Nanobody substitutions against a phage tail fiber assembly protein

Target, a phage tail fiber assembly protein from Enterobacterales (possibly a single domain): MSYFYSKATGGFYLESMKNEYEEWPADVVLVSDSDYEQLFSGQDKGEIITADANGYPILSDQPEPTHDELIAEAEAKRSELMLEATQTIATLQDALDLEMATDDEKSQLVEWKKYRVLVSRIDTADAPGISWPEYPG

Starting nanobody (VHH): EVQLVESGGGLVQPGGSLTLSCAASGFIFSVAIMAWYRQAPGKKRELVAGIFISGSTNYMDSVKGRFTISRDNAKNSVYLQMNSLRAEDTAVYYCAARLLERPRYIYWGQGTLVTVSS

Co-folded model of the target and the binder:
Amino acid sequence: MSYFYSKATGGFYLESMKNEYEEWPADVVLVSDSDYEQLFSGQDKGEIITADANGYPILSDQPEPTHDELIAEAEAKRSELMLEATQTIATLQDALDLEMATDDEKSQLVEWKKYRVLVSRIDTADAPGISWPEYPG
Amino acid sequence: EVQLVESGGGLVQPGGSLTLSCAASGFIFSVAIMAWYRQAPGKKRELVAGIFISGSTNYMDSVKGRFTISRDNAKNSVYLQMNSLRAEDTAVYYCAARLLERPRYIYWGQGTLVTVSS
Repeated sequence: MSYFYSKATGGFYLESMKNEYEEWPADVVLVSDSDYEQLFSGQDKGEIITADANGYPILSDQPEPTHDELIAEAEAKRSELMLEATQTIATLQDALDLEMATDDEKSQLVEWKKYRVLVSRIDTADAPGISWPEYPG
Repeated sequence: EVQLVESGGGLVQPGGSLTLSCAASGFIFSVAIMAWYRQAPGKKRELVAGIFISGSTNYMDSVKGRFTISRDNAKNSVYLQMNSLRAEDTAVYYCAARLLERPRYIYWGQGTLVTVSS
């Protein structure tokens, strides 16, 4: 097959499908079938496809996340952990309230409440150096 | 709009087999890279098997020889034949598509649950 790459669009194009695209980029370069497959396979290993100085597609390492991106990731993680802890505590608390809780469930309830308090106090501005509390389960 | 609809998941005993199917629409299927990913509880989503436009395939090491990906361009469908299933294969399985024009973007299906348990 004849695969082409455009630095301007960041996309690949098949010559056989030229009439199916809205626009055929002016800057395309021909890519070998083997390079095309290696480039796409590399994305599944965490690499990204970029252009070299000649506009040919190559694999590059992902850029380091910005501090704002690290904070956003930490905020999402804190929210996820808070939700999980709250749902777990609700079930354990129901068992205690109904006098159905085993001794193990009573102990787990205390550990999950401690965990939730510690998670709620995480300062995500400290990302990426956050020490997350140990998971109780 | 791009749609990927998985089916065929379920509960199966260790050593058993399942066939997953994915029906695709909203793009030219014959020129898309198709794949199956899976996500086990508490783990990152990972590539299981991929199939290129040419029909060339790739597999993660732990499924080689047990799983087979295939595509039927006339039916806009991709399949995953899973044999010799193990407990560690338990996961939600996702059909995925990459379009050549947008190589960094992955279109995802909603997933189908596979549980391998005694």

The site combines a target helix carrying Tyr36, Glu37, Phe40, Gln43 and Asp44 with strand residues Tyr3 and Gly10 to Leu14, and loop residues Met1, Met17 and Tyr21. The binder initially meets it with all three CDR loops and with framework residues Tyr37 and Leu47. Numbering is sequential along each chain and follows no antibody scheme. Every structure and outcome here comes from prediction, and nothing has been measured. Each round modifies the best design so far, called the incumbent, and is compared with it.

1. Ile28Tyr in CDR1 is paired with Arg104Ala in CDR3. Ile28 rests against target Met17, while Arg104 only grazes target Gln43 and Ile48 to Thr50. The variant ranks lower, and the starting design stays. Tyr28 still meets Met17 and Ala104 just reaches Gln43, so the contacts offer no clear explanation.

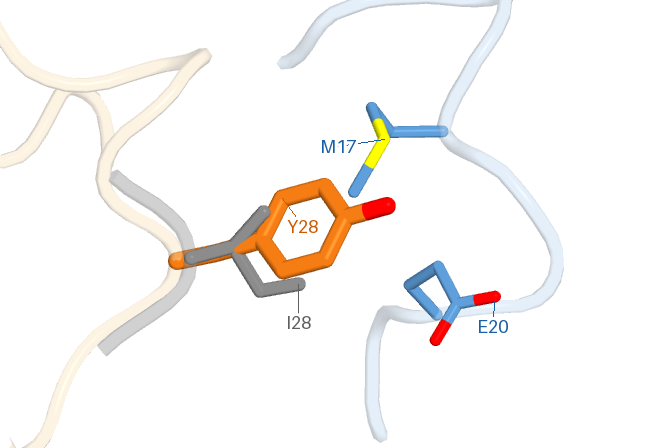
Ile28Tyr near target Met17 and Glu20, with the old side chain gray, the new one orange and target residues blue. Only one of the repeated predictions is pictured each time, with dashes for its possible hydrogen bonds; the text goes by what most predictions agree on, which may be fewer bonds.

2. Phe52Leu changes a CDR2 residue lying against Tyr36, Glu37 and Phe40 of the target helix. The modelled interface deteriorates sharply. No reliable pose emerges, but leucine plausibly lacks the broad, flat surface that a ring offers to these aromatic neighbors.

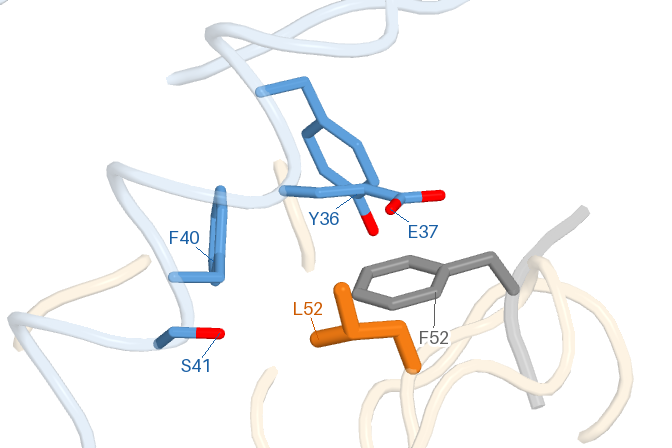
Phe52Leu beside target Tyr36, Glu37, Phe40 and Ser41.

3. Phe52Leu, at the same helix contact, now comes with Ile53Thr, at a CDR2 residue touching target Met1. The pair ranks worse, and its placement is uncertain. The drop is smaller than with Phe52Leu alone, so threonine may offset some of the cost, though no contacts show how.

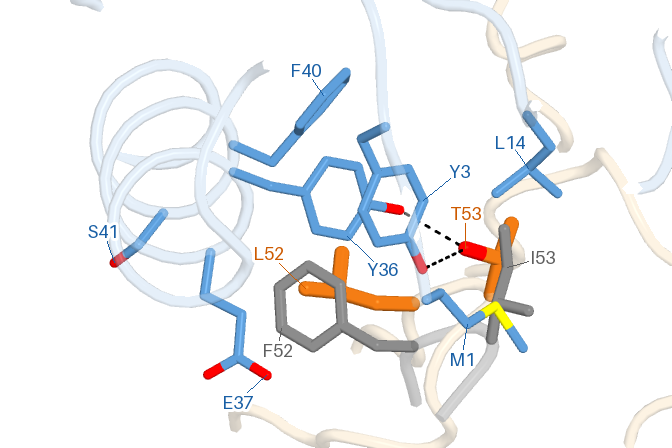
Phe52Leu and Ile53Thr with target Met1, Tyr36, Glu37 and Phe40.

4. Ser54Gly removes a CDR2 side chain at a position that hydrogen-bonds to target Glu37. The modelled interface improves, and this variant becomes the incumbent. Gly54 only brushes target Tyr3, but the backbone of binder Ile53 gains a hydrogen bond to target Tyr36. Ile53 leaves target Met1, and binder Phe52 leaves target Phe40. Glycine permits unusual backbone angles, which may let the loop settle more comfortably.

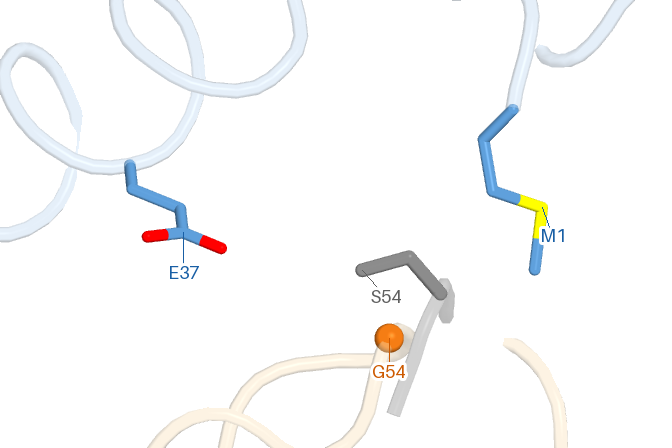
Ser54Gly near target Met1 and Glu37.

5. Glu101Arg reverses a charge in CDR3, where Glu101 lies against target Tyr13 and shares a backbone hydrogen bond with target Phe12. The substitution is predicted to be severely damaging. The binder cannot be placed reliably, leaving arginine's extra length and positive charge both possible causes.

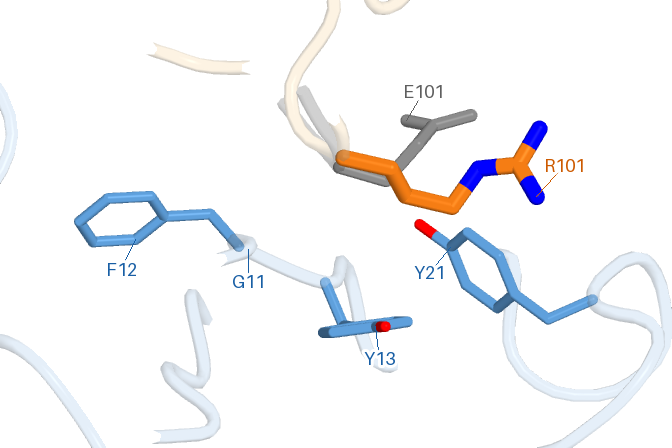
Glu101Arg with target Phe12, Tyr13 and Tyr21.

6. Val31Pro alters a CDR1 residue in contact with target Leu14 and Met17. It ranks far lower. Pro31 keeps only Met17. In the binder's CDR2, Phe52 regains target Phe40, while Ile53 meets target Tyr3 but loses its hydrogen bond to target Tyr36. Proline's constrained backbone may disturb the fit of both loops.

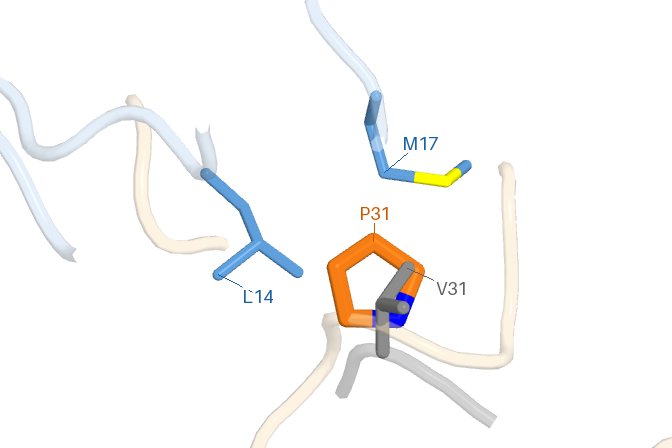
Val31Pro beside target Leu14 and Met17.

7. Leu100Met changes a CDR3 residue nestled among target Tyr3, Phe12, Leu14, Tyr36 and Phe40, its backbone hydrogen-bonded to that of Phe12. This is predicted to destabilize the complex greatly, and no dependable pose results. Methionine is also hydrophobic, which suggests that the pocket needs leucine's compact, branched shape.

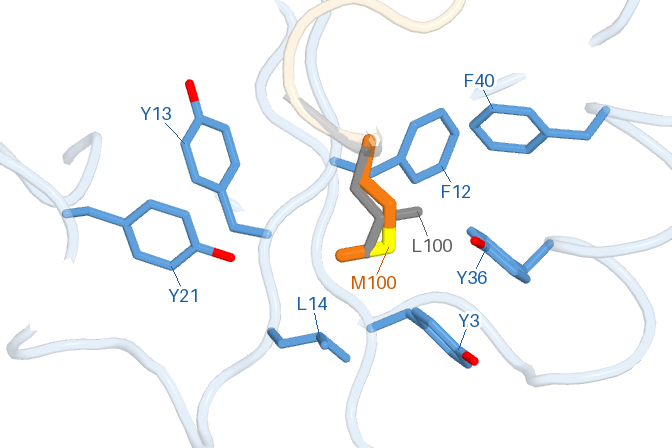
Leu100Met among target Tyr3, Phe12, Leu14, Tyr36 and Phe40.

8. Ile33Val shortens a CDR1 side chain touching target Tyr36 and Phe40, and Ile53Phe enlarges the residue whose backbone bonds to that tyrosine. Together they rank far worse, with no trustworthy placement. Lost packing at 33 or crowding at 53 could be responsible, but neither substitution is tested alone.

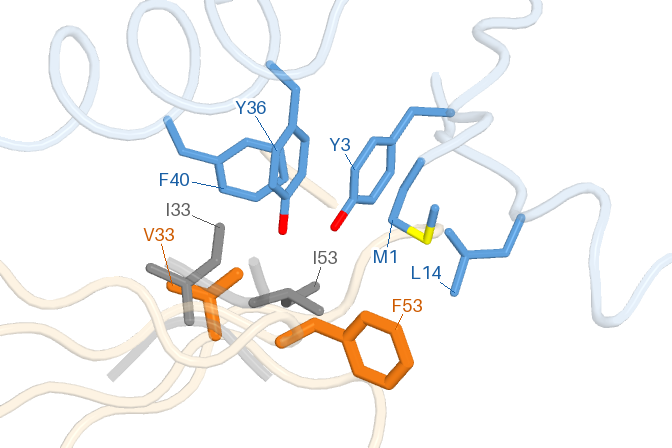
Ile33Val and Ile53Phe with target Met1, Tyr3, Tyr36 and Phe40.

9. Leu100Phe, in the aromatic pocket, accompanies Pro103Arg. Binder Pro103 sits over target Gly10, Gly11, Phe12 and Phe40, and its backbone hydrogen-bonds to target Gln43. A large deterioration of the modelled interface follows, leaving the new contacts undefined. Both replacements are bulkier and may not fit between the target's strand and helix.

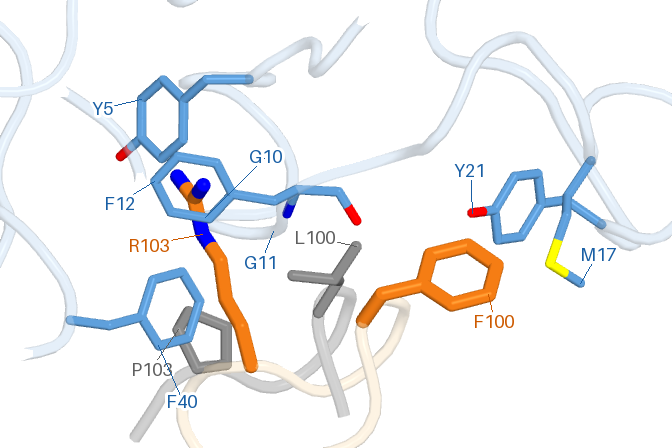
Leu100Phe and Pro103Arg, superimposed on the incumbent's pose, with target Gly10, Gly11, Phe12 and Phe40.

10. Leu100Phe is next combined with Arg104Pro. Leu100 fills the pocket, and in this incumbent Arg104 hydrogen-bonds to the backbone of target Ile49. The variant ranks much lower and has no reliable pose. An oversized ring at 100 would account for this round and the previous one, although proline could also distort CDR3.

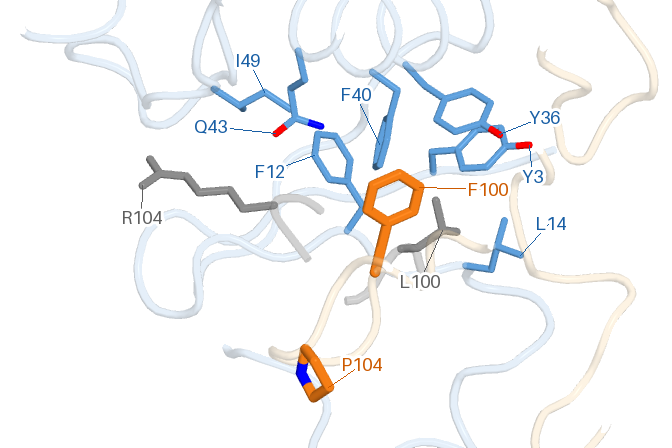
Leu100Phe and Arg104Pro, superimposed on the incumbent's pose, with target Phe12, Tyr36, Phe40 and Ile49.

11. Arg98Lys exchanges one positive CDR3 side chain for another. Arg98 lies against target Phe40 and forms a salt bridge with target Asp44. The exchange is predicted to be highly damaging. Lys98 retains the salt bridge but loses Phe40, suggesting that arginine's flat guanidinium group supplies useful packing as well as charge.

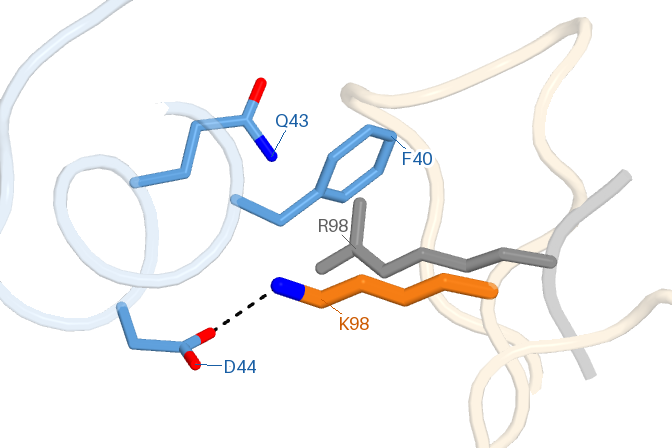
Arg98Lys beside target Phe40, Gln43 and Asp44.

12. Phe52Tyr adds a hydroxyl to the ring touching target Tyr36 and Glu37, while Glu101Ser shortens the residue that meets target Phe12 and Tyr13. The modelled interface deteriorates greatly, and the pose is unresolved. Serine may cover Tyr13 poorly, or the added hydroxyl may displace CDR2. The two effects cannot be separated.

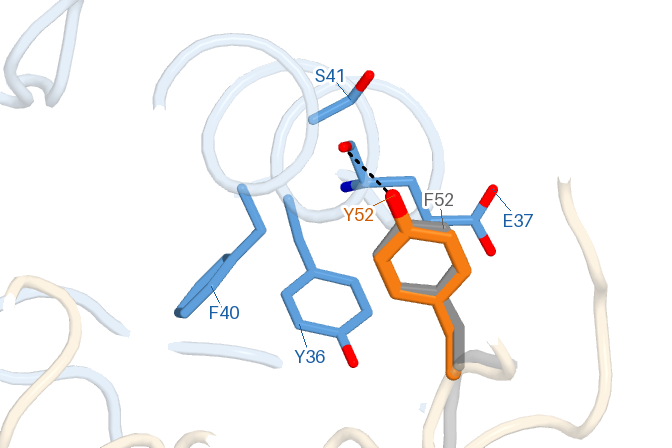
Phe52Tyr with target Tyr36, Glu37, Phe40 and Ser41.

13. Arg98His and Pro103Leu replace two binder residues that touch target Phe40. Arg98 also pairs with target Asp44, and Pro103 covers target Gly10 to Phe12. The combination is predicted to destabilize the complex strongly. Without a credible pose the cause is uncertain, but histidine is short and mostly neutral, and leucine removes proline's backbone constraint.

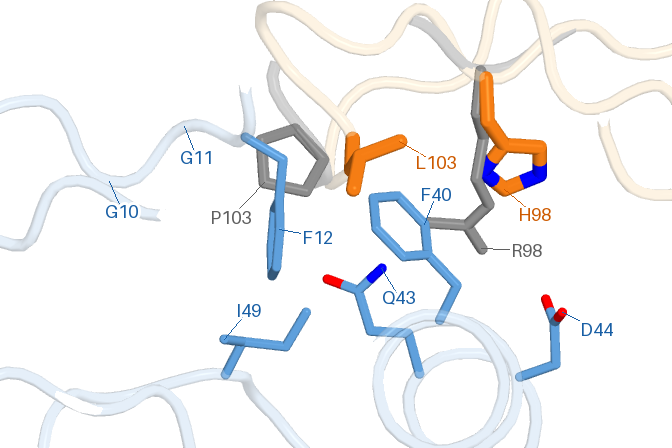
Arg98His and Pro103Leu, superimposed on the incumbent's pose, with target Gly10, Phe12, Phe40 and Asp44.

14. Ile33Leu moves a side-chain branch next to target Tyr36 and Phe40, and Arg104His replaces the residue bonded to the backbone of target Ile49. This design ranks lower. Leu33 keeps both aromatic contacts, while His104 leans on Ile49 without the hydrogen bond. That loss or the altered shape at 33 might contribute.

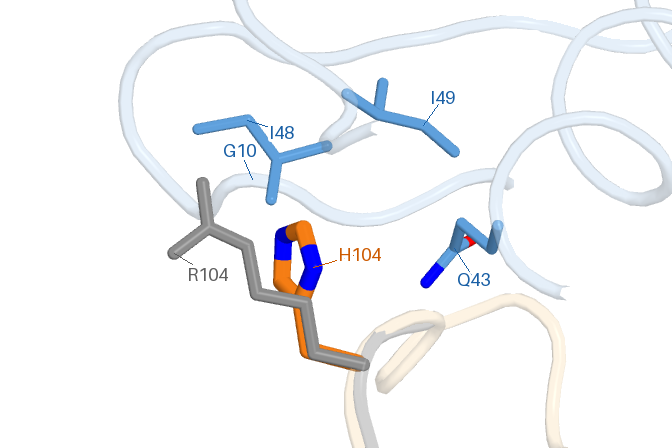
Arg104His near target Gln43, Ile48 and Ile49.

15. Phe52Tyr is paired with Arg104Asn, changing the ring against target Tyr36 and Glu37 and the partner of target Ile49. The result ranks worse. Tyr52 shifts to target Phe40. Asn104 touches target Ile48 and Ile49 and hydrogen-bonds to target Gln43 and the Ile49 backbone. Binder Asn58 and Arg98 also gain hydrogen bonds, but binder Tyr37 loses target Asp44, and binder Glu101 loses target Phe12 and Tyr13. The added bonds apparently do not repay these losses.

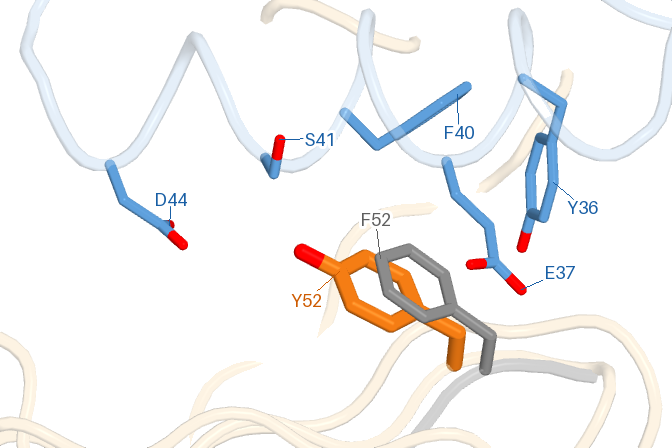
Phe52Tyr with target Tyr36, Glu37, Phe40 and Asp44.

16. Glu101Gln neutralizes the binder residue that touches target Tyr13 and bonds to the backbone of target Phe12. It is predicted to be tolerated, ranking about level, and the incumbent stays. Gln101 contacts target Tyr13 and Tyr21 without the backbone bond, and binder Val31 loses target Leu14. Negative charge therefore seems dispensable at 101 if size is preserved.

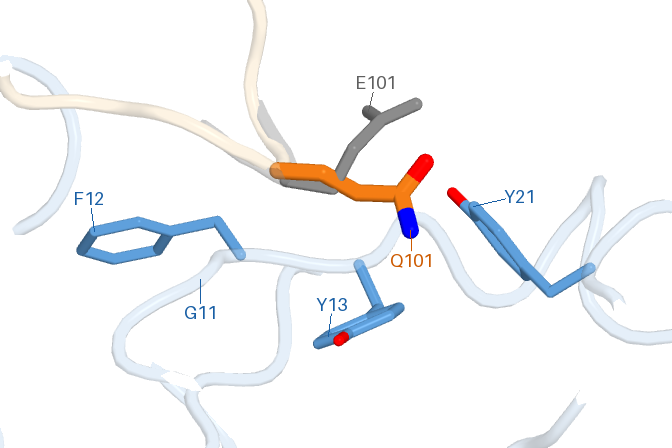
Glu101Gln beside target Phe12, Tyr13 and Tyr21.

17. Pro103Ser puts a small polar residue where proline covers target Gly10, Gly11, Phe12 and Phe40. The variant ranks far lower. Ser103 keeps Phe12, Phe40 and the backbone bond to target Gln43, and trades packing on the glycines for a hydrogen bond to the Gly10 backbone. Binder Arg104 loses its bond to target Ile49. With so much contact retained, the likely cost is the loss of proline's rigid, snugly fitting ring.

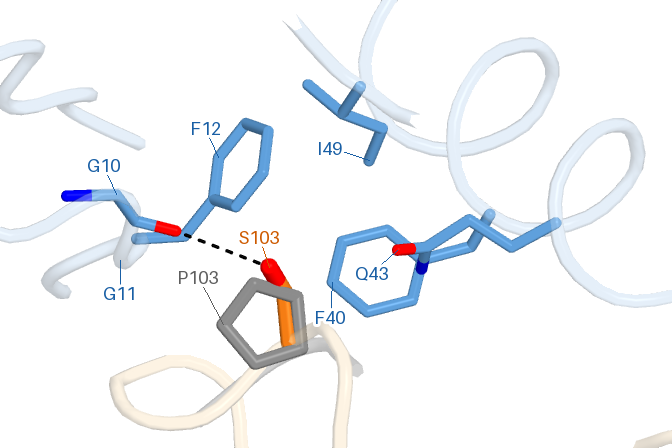
Pro103Ser with target Gly10, Gly11, Phe12, Phe40 and Gln43.

18. Ile28Tyr and Arg104Ala are applied to the Gly54 incumbent, in which Ile28 touches target Met17 and Arg104 bonds to the backbone of target Ile49. The pair is predicted to be advantageous and is carried forward. Tyr28 keeps Met17, and Ala104 merely skims target Gln43. Binder Ile53 and Glu101 regain target Met1 and Tyr21 respectively, while binder Pro103 leaves target Gly11. The same pair ranks lower in round 1, so its effect appears to depend on Gly54, perhaps through a small shift in the binder's seating. Neither substitution can be credited alone.

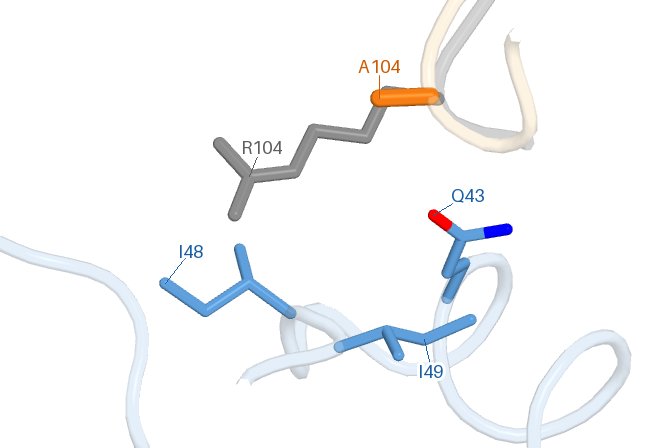
Arg104Ala near target Gln43, Ile48 and Ile49.

The best design overall carries Ile28Tyr, Ser54Gly and Arg104Ala. It ranks far higher than the start, and its interface is predicted with moderate confidence.

Final sequence: EVQLVESGGGLVQPGGSLTLSCAASGFYFSVAIMAWYRQAPGKKRELVAGIFIGGSTNYMDSVKGRFTISRDNAKNSVYLQMNSLRAEDTAVYYCAARLLERPAYIYWGQGTLVTVSS

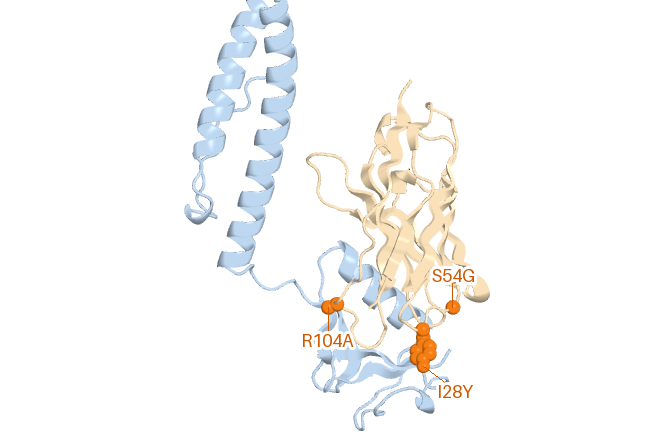
The final complex, with the target pale blue, the binder pale orange and the side chains changed by Ile28Tyr, Ser54Gly and Arg104Ala as orange spheres.

The predictions favor a binder whose CDR3 closely fits the aromatic surface around target Phe12, Tyr36 and Phe40. That means branched Leu100 in the pocket, rigid Pro103 against the strand, and Arg98 reaching both target Phe40 and Asp44. Binder position 101 takes glutamate or glutamine beside target Tyr13 and Tyr21.

Around this core, the favored binder keeps Val31 on target Leu14 and Met17, and Ile33 and Phe52 on the helix. Its Tyr37, Ser56 and Asn58 hydrogen-bond to target Asp44, Glu37 and Ser41 respectively, and its Lys44 pairs with target Glu73, though no round tests these positions. The predicted gains come at the rim, from glycine at 54 and, with that in place, Tyr28 together with Ala104.

The predictions disfavor proline at binder position 31, leucine at 52, arginine at 101 and serine at 103, as well as seemingly mild swaps such as Leu100Met and Arg98Lys. On this target, they favor preserving the shape of the core over adding hydrogen bonds.